Our target is a bacterial DUF1801 domain-containing protein, and our binder is a nanobody of 118 residues.

The target sequence: MPMWSSAMVDSVEEFLDDYAPEVRALALGLRALVRKVVPDAAEKLHRPWRTIAYGRTRKFCAIAPHQAWVNLQFHNGATLEDPTGLLEGTGKSMRHVKVTTLADLEDERVATLLRQAAEGAA

The starting nanobody: EVQLQASGGGLVQPGGSLRLSCAASGIIFSSYYMSWYRQAPGKQREVVATIFTDGSTGYQDSVEGRFTISRDMAKNTVYLQMNSLKPEDTAVYFCNALDEDDYEEHYWGQGTQVTVSS

Structure prediction before any mutation:
């Protein structure tokens, strides 16, 4: 999809128009990070769940924007090595990283979690 | 213990309307995402509408603008208002509850049949 073509609308970018500019920037930043770390991941917008999901053989993460932050969800998050406790959540297997600033996207621990999750989904 | 009771299905002509209801017990709506799924003959069950814990909503493209999910906190009931119904909306509709902190544990109601035919 050419970046400069106004005739083509990216459905993820259209979906994110519903959110405040700060939240949109965080979600797009996470999208770029997932694509950089896991370039072979399939992307699917789940409009009823308001998530952008990523998978290989199976789903491994999703971007879930909220009013003032974005969660990066890990479907098998309980299995990931997280020695500094970056993951939040109390579910059986699901965990998330709460992203509130653009600086959070530069945290190498996020990329490390993404690599682990993607390897488990190969 | 979570229990979901869906009702309100029926036979309606194209362009008609129906309102589905899902009475819930054993859950607190501030902690659960509530959604409606549907399953047409020979197809996989698919989510059509969700209402989140903060009251915001999400819709499948094919129903947005025609269907409205809502909830009544006092009655612990979730609704799906279905307007401008089309034959392709024919399906069994299920309500679903999902703990916002545990995205794996879905609770299902029994289905209610919606049939749209001329």
């Amino acid at each position: 999809m050419p970046m400069w073509s106004s005739a083509m609308v990216d459905s993820v970018e259209e979906f994110l128009d519903d959110y405040a500019p700060e939240v949109r920037a965080l979600a797009l930043g996470l999208r770029a990070l997932v694509r950089k770390v896991v370039p072979d991941a399939a992307e699917k917008l789940h409009r009823p769940w308001r998530t952008i999901a990523y998978g290989r053989t199976r789903k491994f993460c999703a971007i879930a924007p909220h009013q003032a932050w974005v969660n990066l969800q890990f479907h098998n998050g309980a299995t990931l090595e997280d020695p500094t406790g970056l993951l939040e959540g109390t579910g059986k297997s699901m965990r998330h990283v709460k992203v509130t600033t653009l600086a959070d996207l530069e945290d190498e621990r996020v990329a490390t979690l993404l690599r682990q999750a993607a390897e488990g989904a190969a | 213990e979570v229990q979901l009771q869906a009702s309100g299905g029926g036979l309606v002509q194209p362009g008609g309307s129906l309102r589905l209801s899902c009475a819930a017990s054993g859950i607190i709506f501030s902690s659960y995402y509530m959604s409606w799924y549907r399953q047409a003959p020979g197809k996989q069950r698919e989510v059509v509408a969700t209402i989140f814990t903060d009251g915001s909503t999400g819709y499948q493209d094919s129903v947005e603008g025609r269907f409205t999910i809502s909830r009544d906190m006092a009655k612990n009931t979730v609704y799906l208002q279905m307007n401008s119904l089309k034959p392709e909306d024919t399906a069994v509709y299920f309500c679903n509850a999902l703990d916002e902190d545990d995205y794996e544990e879905h609770y299902w109601g029994q289905g209610t049949q919606v049939t749209v035919s001329s």

The site on the target draws on helices (D18, R47, P48, W49), strands (R50, Q73, H96) and loops (Y19, H66, Q67 and G89 through M94). Numbering runs sequentially along each chain, without any antibody scheme. Every structure and binding outcome here comes from computation, not measurement. Each nanobody mutant is built on, and compared with, the best design so far, which we call the reference.

Can you tell me whether the F52L mutant gains or loses affinity relative to the start? It gains a great deal in predicted affinity and becomes the reference. With phenylalanine at this CDR2 position, the nanobody has no reliable placement on the target. With leucine it docks, and the new side chain rests against target R50. Arginine has a hydrocarbon stem beneath its charged tip, and a compact aliphatic group may fit there more easily than a rigid ring.

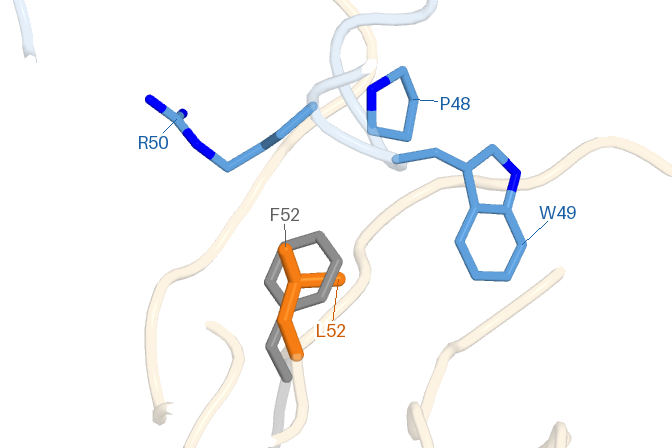
F52L, with the old side chain in gray, the new one in orange, and target P48, W49 and R50 in blue. In every panel, a dashed line is a polar contact in that particular model; the discussion ignores those that don't recur across predictions.

Is Y33R+G58W+Y103I an upgrade? No, it is predicted to be a steep downgrade. In the reference, Y33 of CDR1 lies against target W49, G58 of CDR2 grazes target R47, P48 and R50, and Y103 of CDR3 leans on target M94. The mutant cannot be placed with confidence. It removes two packing rings and adds bulk where there was no side chain, so any of these mutations could be responsible.

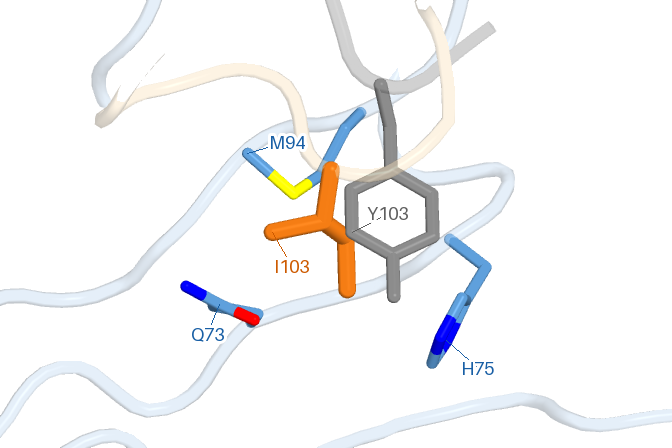
Y103I beside target Q73, H75 and M94.

Is binding enhanced by E104H? No, predicted binding is diminished. The CDR3 glutamate forms a hydrogen bond with target S93, whereas histidine only brushes that residue. An acidic side chain may simply suit this loop better, since it accepts hydrogen bonds well and complements the charge of target K92.

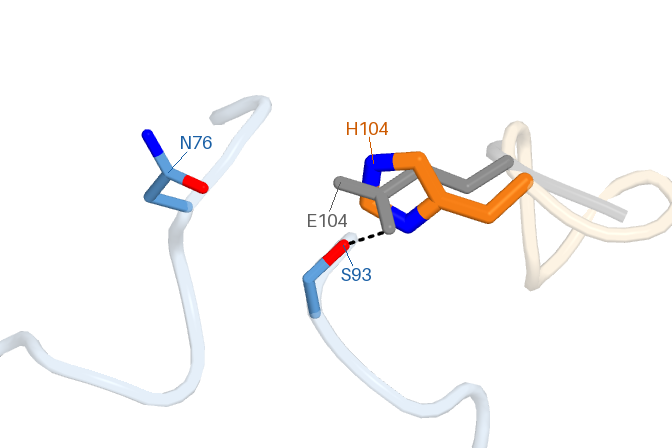
E104H with target N76 and S93.

Would you say that S56M gains or loses affinity? The computed gain is large, and we carry it forward. Serine at this CDR2 position hardly reaches target R50, but methionine nestles against target Y19, R50 and Q67. Binder D54 also comes to rest on target Q67, although binder D101 loses a backbone hydrogen bond with target G91. The long, flexible, nonpolar side chain probably fills space that serine leaves empty.

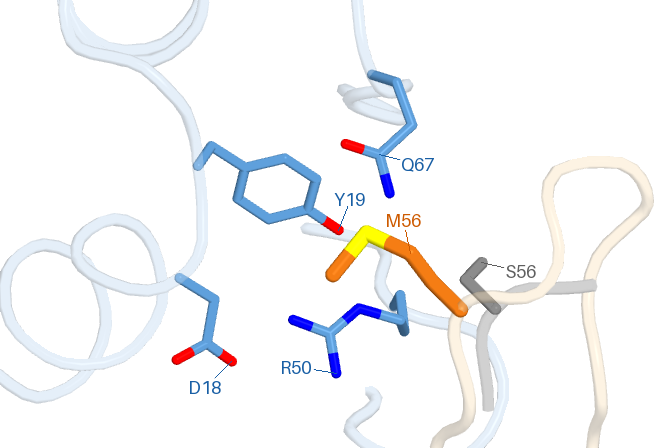
S56M among target D18, Y19, R50 and Q67.

Does D54N count as an upgrade? No, it is a predicted downgrade. This CDR2 aspartate presses against target Q67 and hydrogen-bonds to its backbone. Asparagine keeps only a faint contact, and binder M56 loses its packing on the same glutamine. The two side chains are nearly equal in size, which points to charge or hydrogen-bonding pattern as the cause.

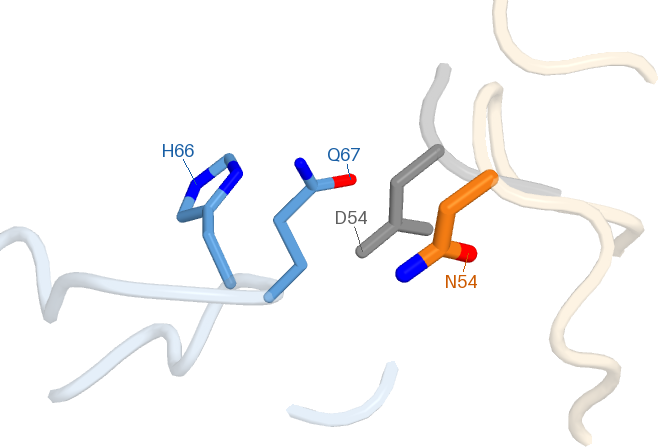
D54N next to target H66 and Q67.

Does G58A enhance binding? No, modelled binding is greatly diminished. Glycine sits lightly against target R47, P48 and R50, and with alanine no dependable docking emerges. When a single methyl group costs so much, we suspect either a very close approach or a backbone shape that only glycine adopts comfortably.

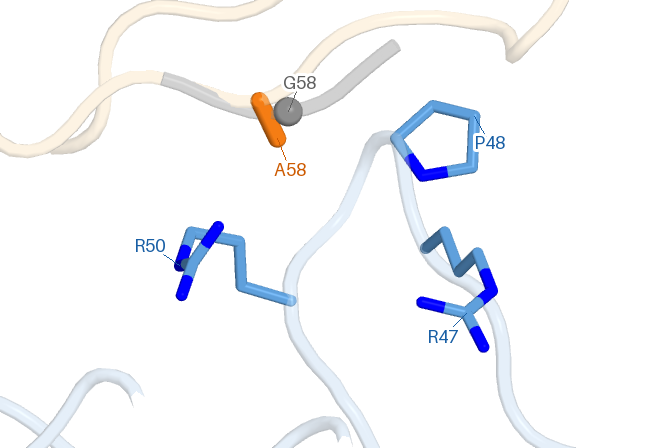
G58A facing target R47, P48 and R50.

Could you tell me whether L52E gains or loses affinity against the reference? It is predicted to lose heavily. Leucine's contact with target R50 gives way to a complex with no settled arrangement. Glutamate beside arginine suggests a salt bridge, but that requires the charged tips to meet. This position seems to call for nonpolar packing, and stripping water from a carboxylate is expensive.

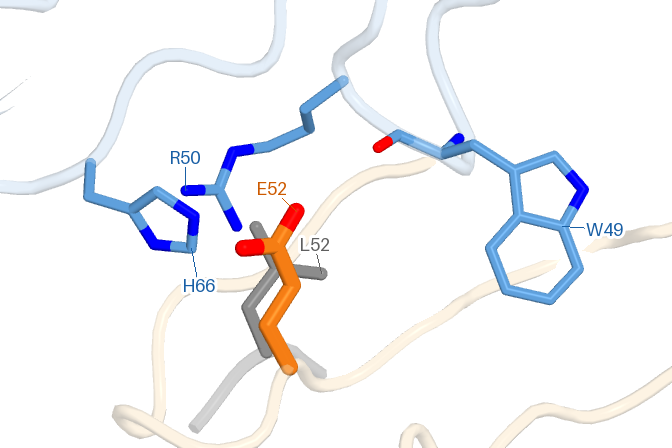
L52E near target W49, R50 and H66.

Is G58S an upgrade? No, the prediction is a severe downgrade. Where glycine merely skims the surface, serine hydrogen-bonds to the backbone of target R47 and presses on target P48 and R50. Binder D54 gains a hydrogen bond to target H66, and binder Y103 gains packing on target H75. However, framework residues Y37 and V47 come away from target W49, and D54 stops packing on target Q67. As with alanine, a side chain here appears to unseat the nanobody, and the new contacts do not make up for it.

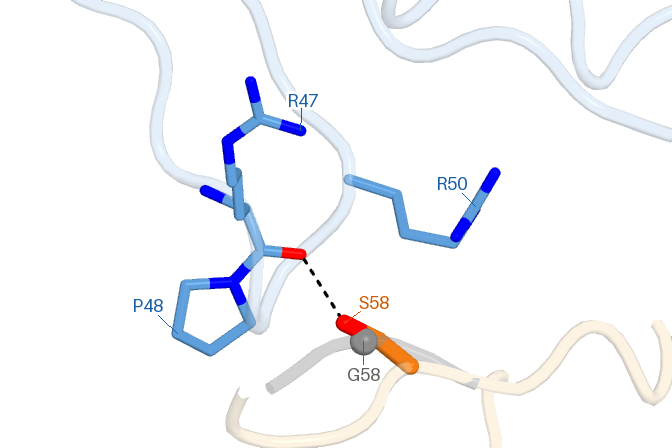
G58S alongside target R47, P48 and R50.

Is binding to the target enhanced by D99N? Yes, predicted binding is enhanced, and this mutant becomes the reference. Neither side chain at this CDR3 position keeps a lasting contact with the target. Elsewhere, binder D54 loses its packing on target Q67 and its hydrogen bond to that backbone, while binder E104 loses a hydrogen bond to the backbone of target K92. The contacts do not explain the improvement.

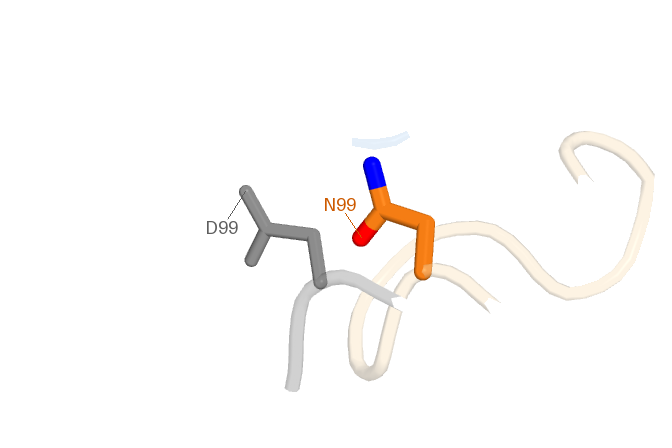
D99N, with no target residue near enough to be drawn.

Which way does affinity move with L52Y+D102E+Y103D? It falls sharply in the prediction. The reference sets L52 against target R50 and D102 against target G91, while Y103 hydrogen-bonds to target Q73 and lies on target H75 and M94. The mutant has no trustworthy binding geometry. Restoring a ring at 52 and removing one at 103 are both plausible causes, but we cannot separate the three mutations.

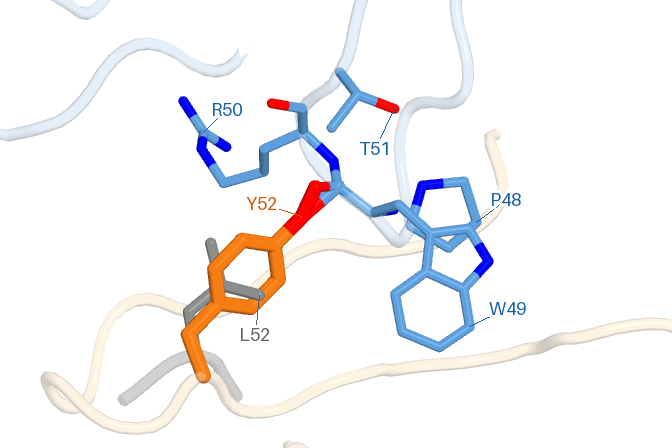
L52Y with target P48, W49, R50 and T51.

Would you call D102N an upgrade? No, it is computed to be a downgrade. Both aspartate and asparagine at this CDR3 position sit against target G91, so the contacts offer no explanation. The lost charge might matter to the loop in its present sequence, but that is a guess.

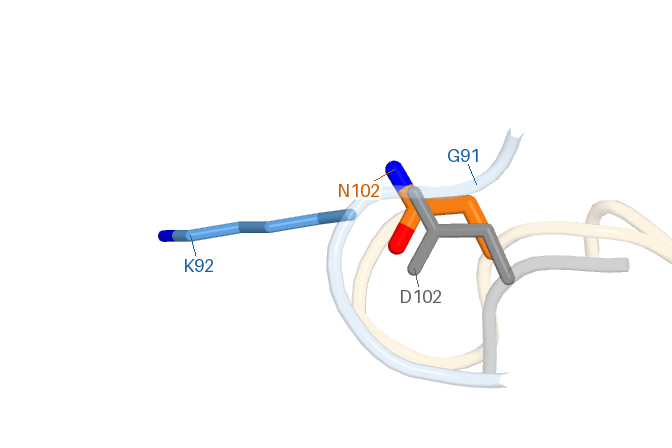
D102N beside target G91 and K92.

Is binding enhanced by Y59F? No, it is predicted to be essentially unaltered, and we keep tyrosine. Either ring at this CDR2 position makes only glancing contact with target R47 and P48. The hydroxyl group that distinguishes them apparently contributes little.

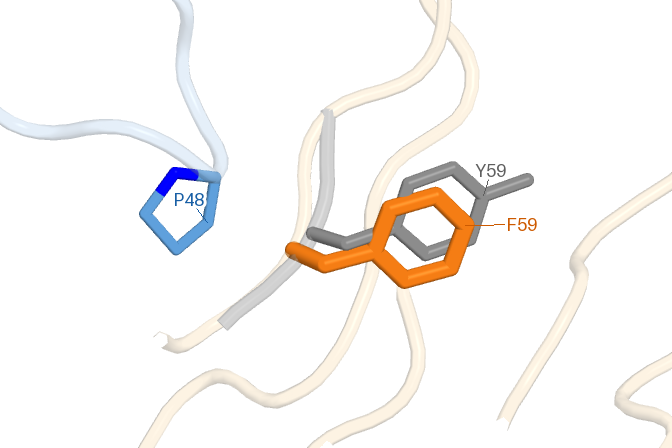
Y59F next to target P48.

Who can tell me whether Y33F+S35G+T50R gains or loses affinity? It loses predicted affinity. In CDR1, Y33 rests on target W49 and S35 just reaches it, while neither replacement holds a steady contact. In CDR2, T50 lies against target W49 and hydrogen-bonds to the backbone of target P48. Arginine packs against both but lacks that bond, and binder Y37 also loses its hold on W49. The likely cost is a looser fit around the target's tryptophan, though no single mutation can be blamed.

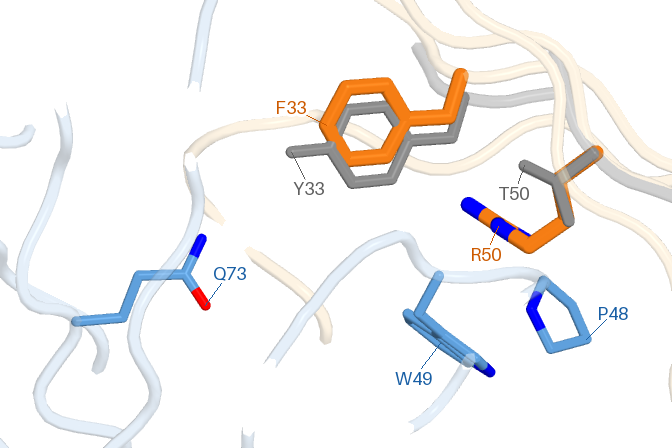
T50R and Y33F with target P48, W49 and Q73.

Is T50F+L52F+L98W an upgrade? No, it is a large predicted downgrade. In the reference, T50 and the CDR3 residue L98 both meet target W49, T50 bonds to the backbone of target P48, and L52 meets target R50. With all three enlarged to aromatics, no convincing complex forms. Crowding is a reasonable inference, and the mutant also restores the phenylalanine that fares poorly in the starting design.

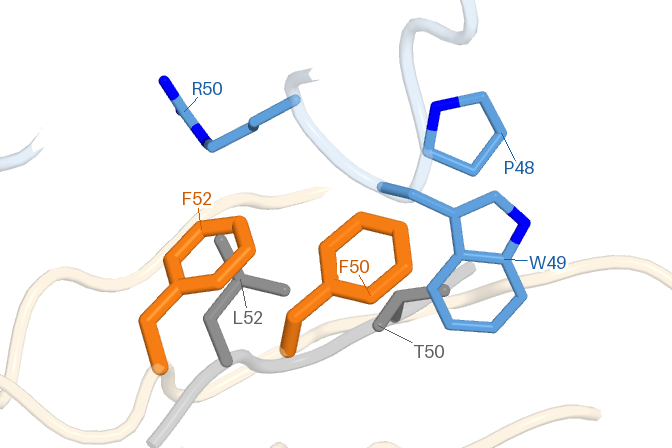
L52F and T50F near target P48, W49 and R50.

Does E100P+D102N+E104D enhance binding? Yes, computed binding is enhanced, and all three CDR3 mutations enter the reference. E100 only grazes target M94, and proline has no persistent contact. Residue 102 shifts its packing from target G91 to T90. E104 lightly touches target K92 and S93, whereas the shorter aspartate lies against K92 and hydrogen-bonds to its backbone. Binder D54 also picks up packing and hydrogen bonds with target Q67.

Proline may stiffen the loop in a useful shape, but the credit belongs to the set. Notice that D102N is unfavorable alone, so either its effect depends on its neighbors or they outweigh it.

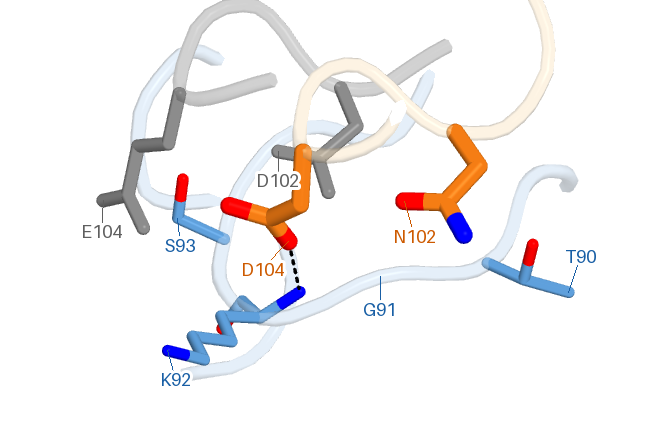
D102N and E104D along target T90, G91, K92 and S93.

Do you expect Y33W to gain or lose affinity? It loses a great deal, according to the prediction. Tryptophan packs against target W49, as tyrosine does. Binder N102 gains contact with target G91, and the backbone of binder D54 loses a hydrogen bond to target Q67. These modest changes hardly account for so large a drop, although the bigger ring may strain the fit.

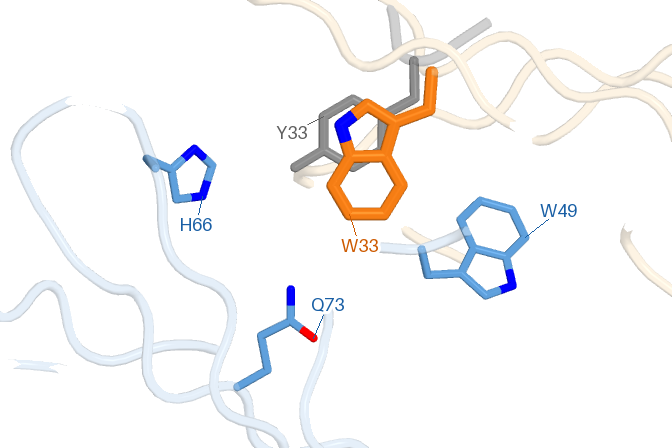
Y33W with target W49, H66 and Q73.

The best design overall is therefore F52L+S56M+D99N+E100P+D102N+E104D. It is predicted to bind far better than the start, and its interface is modelled with confidence.

Its sequence: EVQLQASGGGLVQPGGSLRLSCAASGIIFSSYYMSWYRQAPGKQREVVATILTDGMTGYQDSVEGRFTISRDMAKNTVYLQMNSLKPEDTAVYFCNALNPDNYDEHYWGQGTQVTVSS

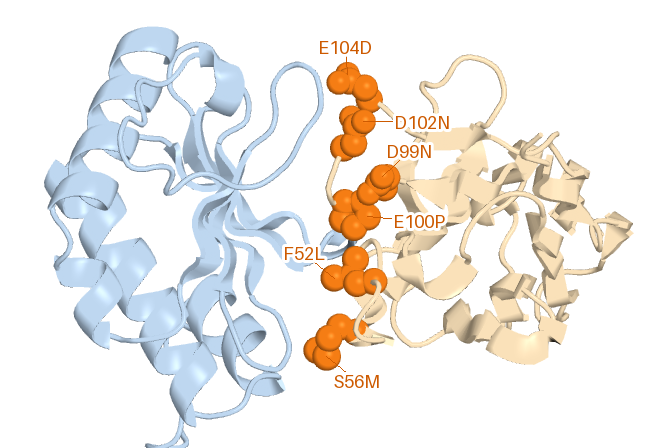
The whole final complex, with the target in pale blue, the binder in pale orange, and side chains that differ from the start as orange spheres.

So what does this target want from a binder? The predictions favor a snug surround for target W49, supplied by binder Y33, Y37, V47, T50 and L98, with the threonine also bonding to the backbone of target P48. Beside target R50 they favor nonpolar, nonaromatic side chains: leucine at 52 and methionine at 56, the two clearest single gains. Binder T57 adds a backbone hydrogen bond to that arginine, and binder D61 forms a salt bridge with target R47. Position 58 does best as glycine.

Around this core, the favored contacts are more polar. Aspartate at 54 engages target H66 and Q67, and tyrosine at 103 bonds to target Q73 while resting on target M94. Binder D101, N102 and an acidic residue at 104 follow the target loop at T90 and K92, with N102 favored only in the company of P100 and D104. Asparagine at 99 helps without any steady contact.

The predictions argue against even a small side chain at 58, phenylalanine or glutamate at 52, tryptophan at 33, asparagine at 54 and histidine at 104. Combinations that add bulk around target W49 or remove the binder's ring at 103 also fare poorly. Above all, they favor preserving the fit around target W49 and R50 over adding new contacts at its expense.